# A nanobody on a helix and loop of EthD

The surface this nanobody covers is one face of a helix and the loop that follows it, on the ethyl tert-butyl ether degradation protein EthD from Alphaproteobacteria. All structures here are computed, and the effect of each substitution on binding is judged by a model's assessment of the interface, not by experiment.

Target: MPMPRFKMLVFSEPFEGREEDFNTWYTGRHLDDICALPGFSGAQRFKLHSVSMGKTLNKYLAIYDLEHDDPDWVVENMFAHRDTAAMPIDPAFNLDATTVMVYEELTPPVTAKS

Starting nanobody: QVQLVESGGGLVQPGGSLRLSCAASGSISSFSLMGWYRQAPGEQRESVASMIGDGGTPYADSVKGRFTISRDNAKNTVALQMNSLKPEDTAVYYCHALGKINKLYQFYWGQGTQVTVSS

Predicted structure:
Amino acid sequence: MPMPRFKMLVFSEPFEGREEDFNTWYTGRHLDDICALPGFSGAQRFKLHSVSMGKTLNKYLAIYDLEHDDPDWVVENMFAHRDTAAMPIDPAFNLDATTVMVYEELTPPVTAKS
Amino acid sequence: QVQLVESGGGLVQPGGSLRLSCAASGSISSFSLMGWYRQAPGEQRESVASMIGDGGTPYADSVKGRFTISRDNAKNTVALQMNSLKPEDTAVYYCHALGKINKLYQFYWGQGTQVTVSS
Repeated sequence: MPMPRFKMLVFSEPFEGREEDFNTWYTGRHLDDICALPGFSGAQRFKLHSVSMGKTLNKYLAIYDLEHDDPDWVVENMFAHRDTAAMPIDPAFNLDATTVMVYEELTPPVTAKS
Repeated sequence: QVQLVESGGGLVQPGGSLRLSCAASGSISSFSLMGWYRQAPGEQRESVASMIGDGGTPYADSVKGRFTISRDNAKNTVALQMNSLKPEDTAVYYCHALGKINKLYQFYWGQGTQVTVSS
């Protein structure tokens, strides 16, 4: 039976003046460190381009593919690995400004027809 | 309203043992994660060990085989048994917990307890 699929969205930003260190650490290893944990199958980072309507949350977004029967455990296990040798957290990362959300997949992906 | 109170720190000789304990008090009935961080002077803090519900959590490589984490669900406590202590284990040890209220995770930290391993 296929396991349920989710997206974990991480909205974040660096401390002021630390953006280069933040991006170097995040792109250089952090996505891979999380994806090495059970329940994660992929990740991609994004930078805020514009806001056409609504409220800005954060400058950076990471979206993780999550497939597991217990997504709460997956997220809790990720928090348990934070600040270990397997998943160091760079001092540029502003945890207090970070939002983590998990959304359940309602549909399969829809692709544009050519 | 949630407080984490550590105990059991102190001065010990290399090769000795200490047992840290952390008691949670306040309005939260359960924690999804309880664990221990440490920070030595001039160092970044690091996770030493964490325990999710009924177990299954990493230890820092430097403490594997020497430290054991345990929880007492009836007392809402987490403990860290530290054996074969080395000078490099000298640090302030912080209790850490993750609580979930109405689908929102919140992080809690203790005040820290000093562990010094020195002859």

Numbering runs sequentially along each chain, without an antibody scheme. The target's helix presents acidic Asp72 and Glu76, aromatic Trp73 and Phe79, and Asn77, Ala80 and His81, while its loop carries Arg82, Asp83, Ile89 and Pro91. The binder's CDR loops face the helix, and its framework meets the loop. Substitutions are always in the binder, and each variant is built on and compared with the best design so far.

## The CDR loops along the helix

What do Ser32Arg in CDR1, Ile52Leu and Pro58Ile in CDR2, and Tyr105Arg in CDR3 do together?

Result: the variant scores above the starting design and becomes the best design so far. Arg32 adds a salt bridge to the target's Glu76, which serine only rested against. Arg105 trades tyrosine's hydrogen bond to Glu76 for salt bridges to both Asp72 and Glu76. Leu52 lies against Trp73, Glu76 and Asn77, where isoleucine met Asn77 and Ala80, and Ile58 keeps proline's contacts with Ala80 and His81. Charge pairing plausibly helps, but no single substitution can take the credit.

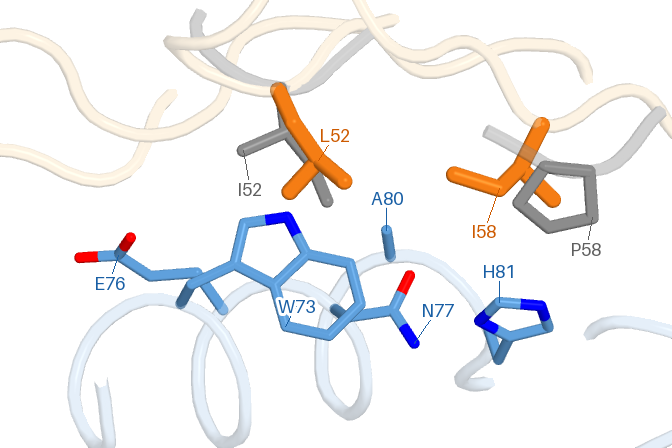
Ile52Leu and Pro58Ile, with old side chains in gray, new ones in orange, and the target's Trp73, Glu76, Asn77, Ala80 and His81 in blue. Throughout, dashed lines are the polar contacts of just the one model drawn; some don't hold up in repeat predictions, and the text doesn't count them.

How does Arg105Lys, an exchange of one basic residue for another, compare?

Result: it is predicted to be tolerated, and Arg105 stays. Lysine bridges to the target's Asp72 but not Glu76, and the binder's Lys100 loses its own bridge to Asp72. One positive charge by that aspartate may be enough.

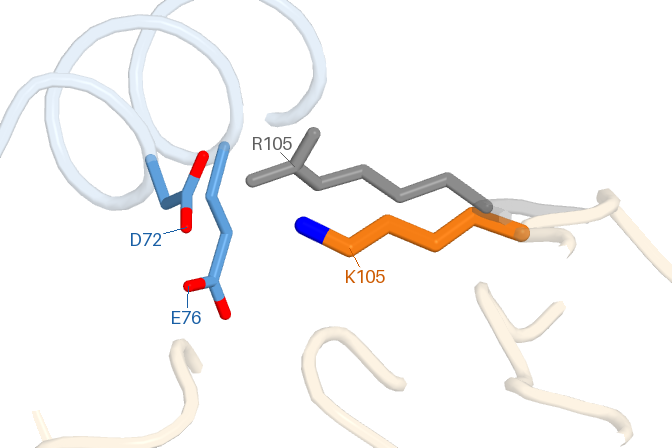
Arg105Lys beside the target's Asp72 and Glu76.

What follows from Arg32Asn and Leu52His, combined with Leu98Ile and Phe107Asp in CDR3?

Result: the variant ranks far lower and is dropped. No reliable complex is predicted, so only the old contacts can be read. Arg32 paired with the target's Glu76, Leu52 covered the helix near Trp73, and Leu98 and Phe107 met Phe79. Disturbing all three sites may be too much.

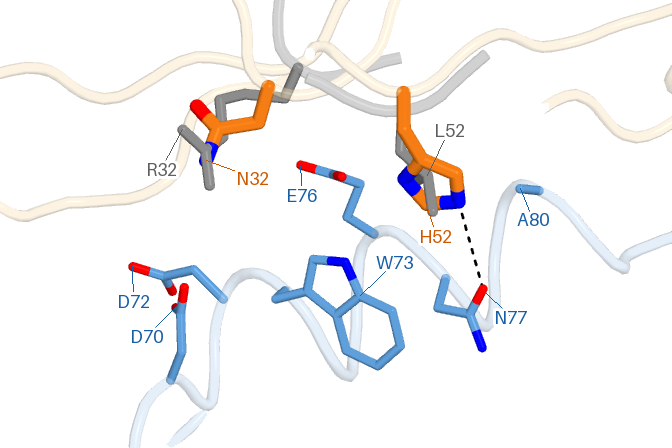
Leu52His and Arg32Asn near the target's Asp72, Trp73, Glu76, Asn77 and Ala80.

## The middle of the helix face

What is the effect of Ser50Arg, at the start of CDR2?

Result: predicted affinity falls steeply, and Ser50 stays. Serine sits against the target's Ala80, and with arginine the model cannot place the binder confidently. There is probably no room for so long a side chain.

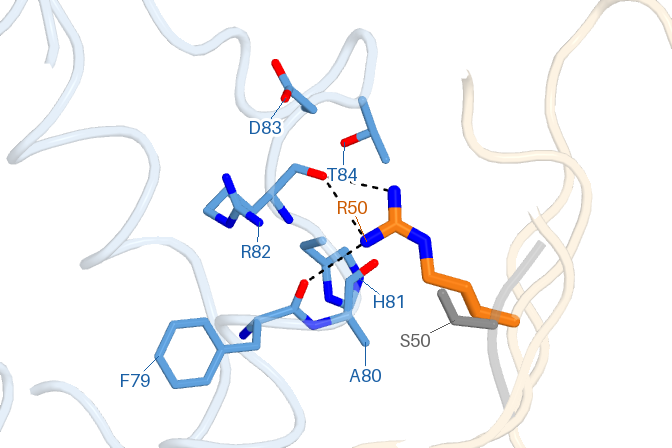
Ser50Arg beside the target's stretch from Phe79 to Thr84.

How do Leu52Phe and Asp54Thr, both in CDR2, fare?

Result: the pair is predicted to be severely damaging and is set aside. In the best design so far, Leu52 fits against the helix and Asp54 hydrogen-bonds to the target's Trp73. The variant has no trustworthy structure, and either the bulkier ring or the missing carboxylate could be responsible.

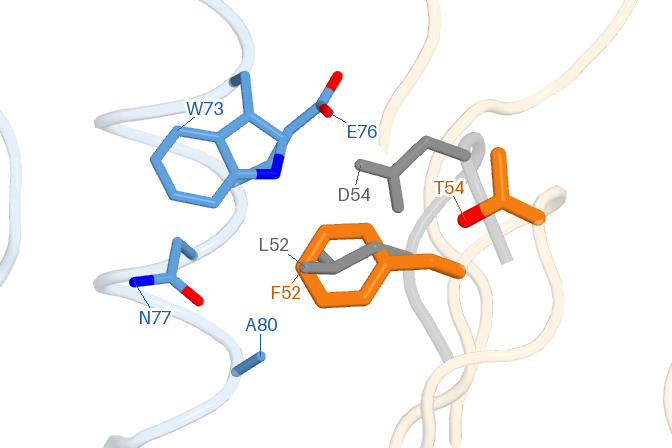
Leu52Phe and Asp54Thr with the target's Trp73, Glu76, Asn77 and Ala80.

What happens when Leu33Val in CDR1 accompanies Phe107Asp?

Result: the variant scores about level and is not adopted. The shorter Val33 keeps the target's Ala80 but no longer reaches Phe79. Asp107 also leaves Phe79 and forms a salt bridge with Arg82. The binder's Arg105 gains contact with Glu76 and Phe79, while its Tyr37 loses hydrogen bonds to Arg82 and Asp83, and Ser50 leaves Ala80. Gains and losses appear to cancel.

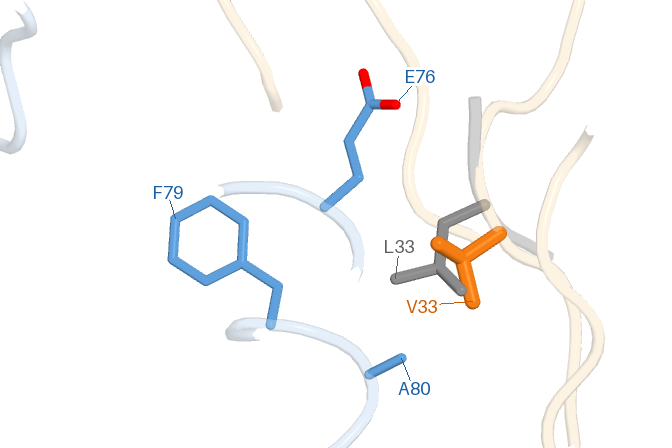
Leu33Val beside the target's Glu76, Phe79 and Ala80.

What about Leu52Ala together with Asp54Asn?

Result: the predicted effect is strongly negative, and neither is kept. The binding arrangement is uncertain. Alanine is likely too short to cover the target's Trp73, Glu76 and Asn77, while asparagine removes the charge from Trp73's hydrogen-bond partner.

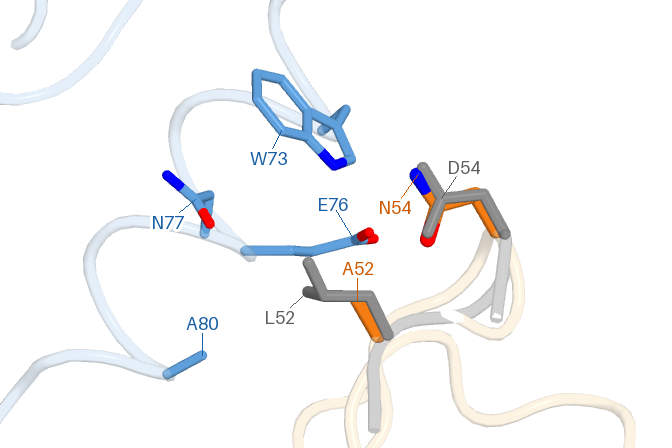
Leu52Ala and Asp54Asn facing the target's Trp73, Glu76, Asn77 and Ala80.

And Leu52Pro on its own?

Result: it scores far below the best design so far, so leucine remains. No dependable complex emerges even though Asp54 is intact, so a change at position 52 alone can undo the predicted fit. Proline may both uncover the target's helix and distort CDR2.

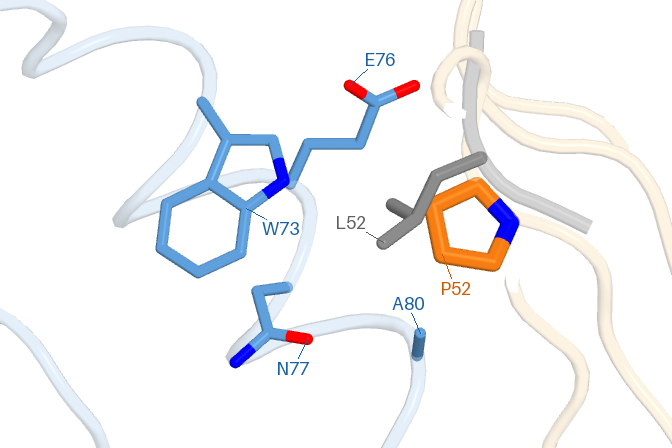
Leu52Pro facing the target's Trp73, Glu76, Asn77 and Ala80.

## The rim of the interface

What does Gly53Lys do in CDR2?

Result: predicted affinity rises, and Lys53 is carried forward. Neither glycine nor lysine touches the target consistently, although the binder's Arg105 now rests on Glu76. The contacts explain little, and a steadier loop or longer-range attraction to the acidic helix is only a possibility.

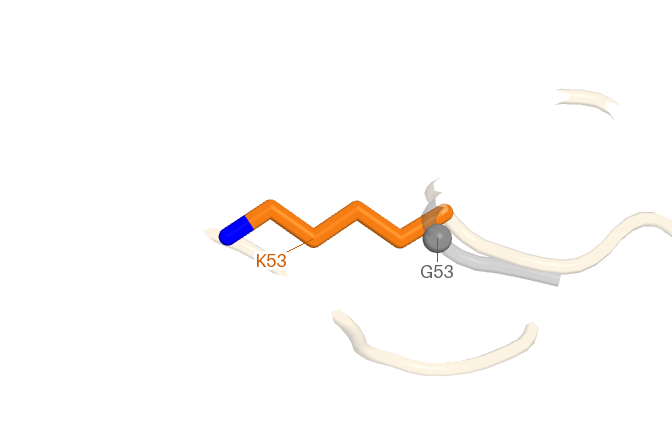
Gly53Lys, with no target residue close enough to be drawn.

How does Gly56Thr in CDR2 combine with Lys100Leu in CDR3?

Result: the predicted effect is about neutral, and the pair is not retained. Thr56 grazes the target's Trp73 and Asn77, where glycine made no lasting contact. Leu100 gives up the salt bridge to Asp72, and the binder's Arg105 lies less closely against that residue. Either the bridge is dispensable or threonine offsets its loss.

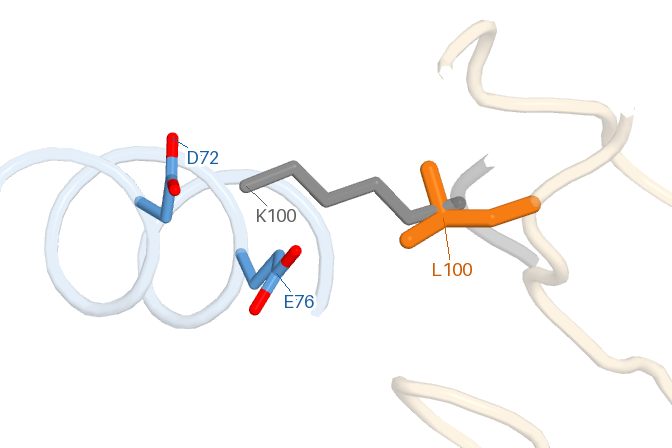
Lys100Leu near the target's Asp72 and Glu76.

Does Thr57Ile, also in CDR2, matter?

Result: the ranking hardly moves, and Thr57 stays. Neither side chain engages the target, so the extra hydrophobic surface presumably has nothing to cover.

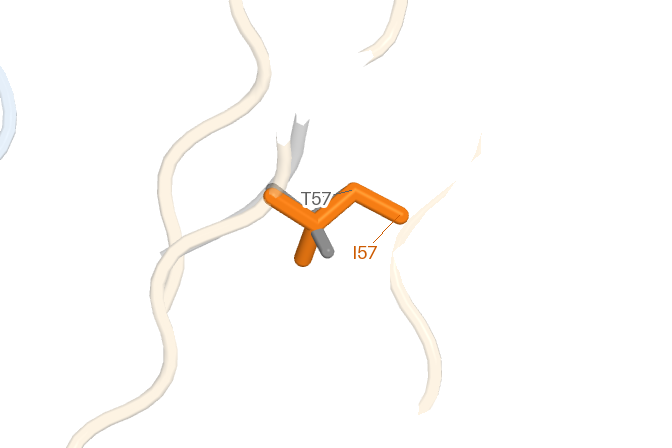
Thr57Ile, with no target residue near enough to show.

What if Gly56Thr is paired with Leu104Arg in CDR3?

Result: this is predicted to be advantageous, and both join the best design so far. Thr56 again brushes the target's Trp73 and Asn77, while position 104 makes no persistent contact before or after. Added positive charge may suit the acidic helix, but the contacts do not account for the gain and neither substitution is tested alone.

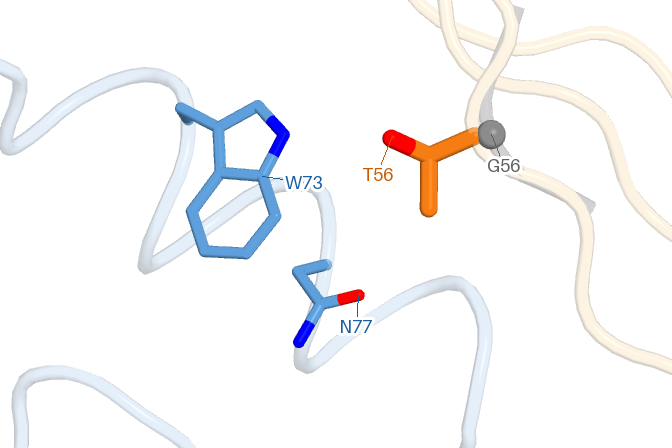
Gly56Thr beside the target's Trp73 and Asn77.

## The Phe79 patch and the neighboring helix face

How do Leu98Thr and Phe107Tyr, which each bring a hydroxyl to CDR3, perform?

Result: the variant ranks much lower and is discarded. Thr98 hydrogen-bonds to the target's Glu76, where leucine lightly touched Glu76 and Phe79, but Tyr107 loses phenylalanine's contacts with Phe79 and Arg82. The binder's Leu33 also leaves Phe79 and Ala80, and Tyr37 loses its hydrogen bond to Asp83. Arg32 newly reaches Asp72 and Asp54 settles against Trp73, which apparently cannot make up for uncovering the nonpolar patch.

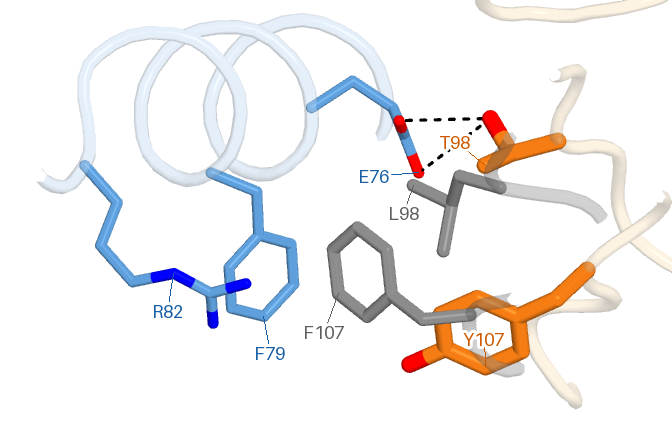
Leu98Thr and Phe107Tyr with the target's Glu76, Phe79 and Arg82.

What comes of Arg32Phe, Ser50Val, Leu52Thr and Asp54Ser, across CDR1 and CDR2?

Result: predicted affinity falls sharply, and none is kept. Phe32 still touches the target's Glu76 but cannot form a salt bridge, and Val50 meets Ala80 as serine did. Thr52 abandons Trp73, Glu76 and Asn77 for a faint contact with Ala80, and Ser54 loses the hydrogen bond to Trp73. The binder's Leu98 moves onto Phe79 as Arg105 eases off Glu76. The thinner hold on the helix probably explains the drop.

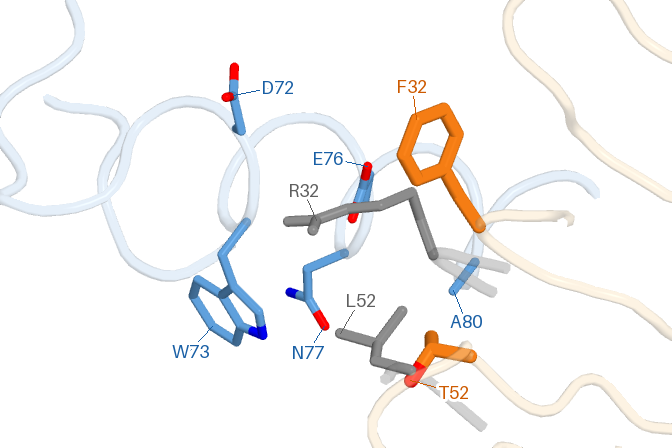
Leu52Thr and Arg32Phe along the target's Asp72, Trp73, Glu76, Asn77 and Ala80.

What does Phe107Arg do by itself?

Result: the predicted effect is heavily negative, so Phe107 stays. Phenylalanine lies against the target's Phe79 and Arg82, and the variant yields no credible complex. Since aspartate is tolerated here alongside Leu33Val, repulsion from Arg82 is a likelier cause than loss of the ring alone.

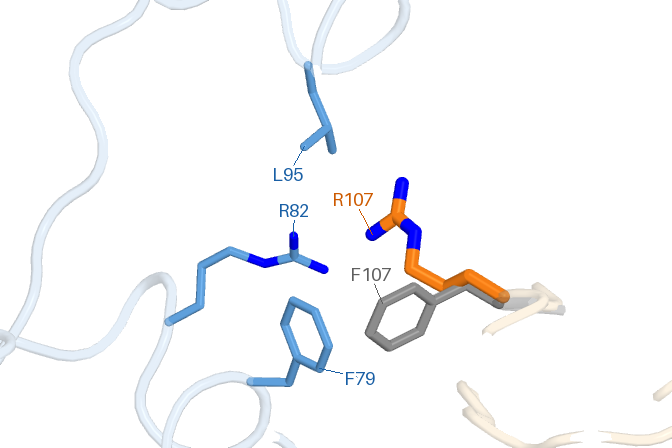
Phe107Arg, laid onto the earlier design's pose, with the target's Phe79, Arg82 and Leu95.

Where does the combination of Arg32Asp, Asp54Gly, Ile58Pro and Leu98Thr land?

Result: it scores far below the best design so far and is not pursued. The model finds no convincing way to bind. Asp32 would put a negative charge by the target's Glu76, and Gly54 has no side chain to bond with Trp73. Pro58 restores the starting residue by Ala80 and His81, and Thr98 adds polarity by Phe79. Their separate shares are unknown.

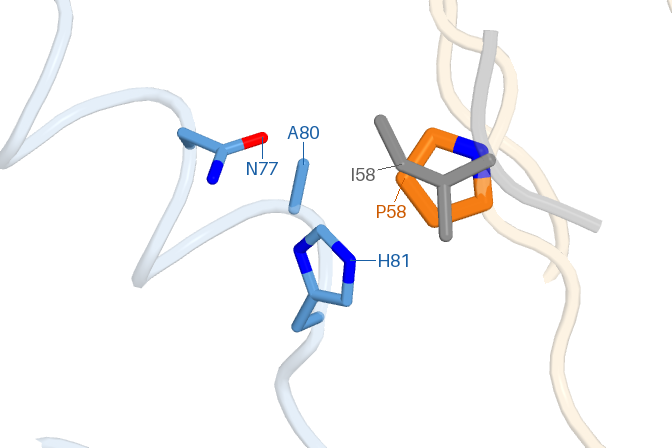
Ile58Pro beside the target's Asn77, Ala80 and His81.

What is the consequence of Phe31Leu in CDR1?

Result: it is predicted to be tolerated, and Phe31 is retained. Neither residue holds a contact with the target, and the binder's Leu98 settles closer to Phe79 without evident benefit.

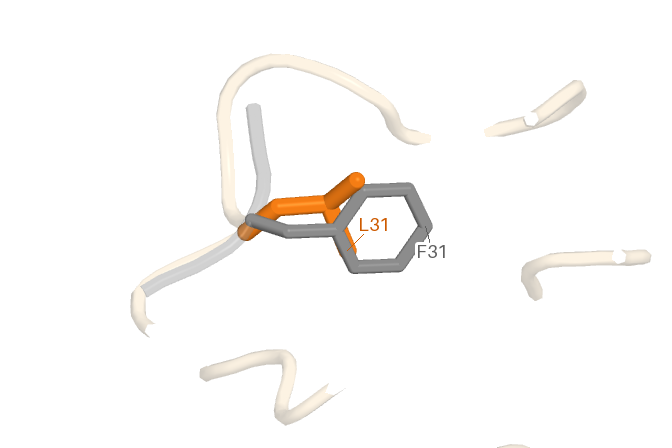
Phe31Leu, with no target residue within drawing range.

## The whole interface

The best design overall scores far above the start and has a confidently predicted interface. It carries Ser32Arg, Ile52Leu, Gly53Lys, Gly56Thr, Pro58Ile, Leu104Arg and Tyr105Arg.

Final nanobody: QVQLVESGGGLVQPGGSLRLSCAASGSISSFRLMGWYRQAPGEQRESVASMLKDGTTIYADSVKGRFTISRDNAKNTVALQMNSLKPEDTAVYYCHALGKINKRRQFYWGQGTQVTVSS

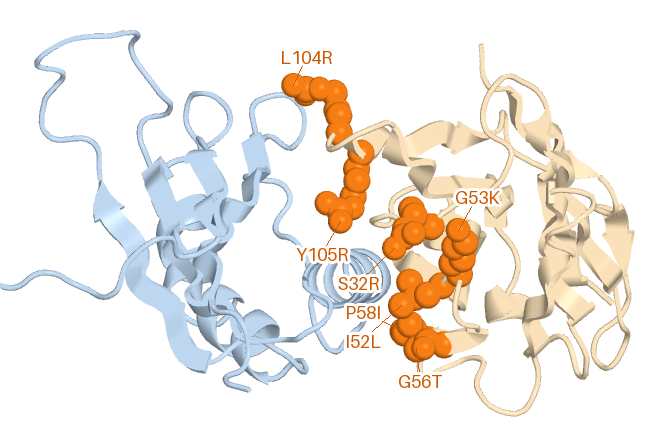
The whole final complex, with the target pale blue, the binder pale orange, and side chains that differ from the start as orange spheres.

The predictions favor basic binder residues facing the target's Asp72 and Glu76: arginine at 32, and arginine or lysine at 105, with Lys100 seemingly less important. Positive charge at the rim, at 53 and perhaps 104, is also favored, though without direct contact.

Along the helix, they favor leucine at binder position 52 with Asp54 beside the target's Trp73, and a small residue at 50 against Ala80, flanked by Ile58. The binder's Leu33 and Phe107 cover the target's Phe79, although valine and aspartate together are tolerated there. The framework's Tyr37, Arg45 and Ser47 hold the target's Asp83, and its Gln44 meets Ile89 and Pro91, but these positions are never varied.

The clearest things to avoid in the binder are arginine at 50 or 107 and proline at 52. Giving up Arg32, Asp54 or Leu98 also accompanies large predicted losses, though only ever in combination with other substitutions.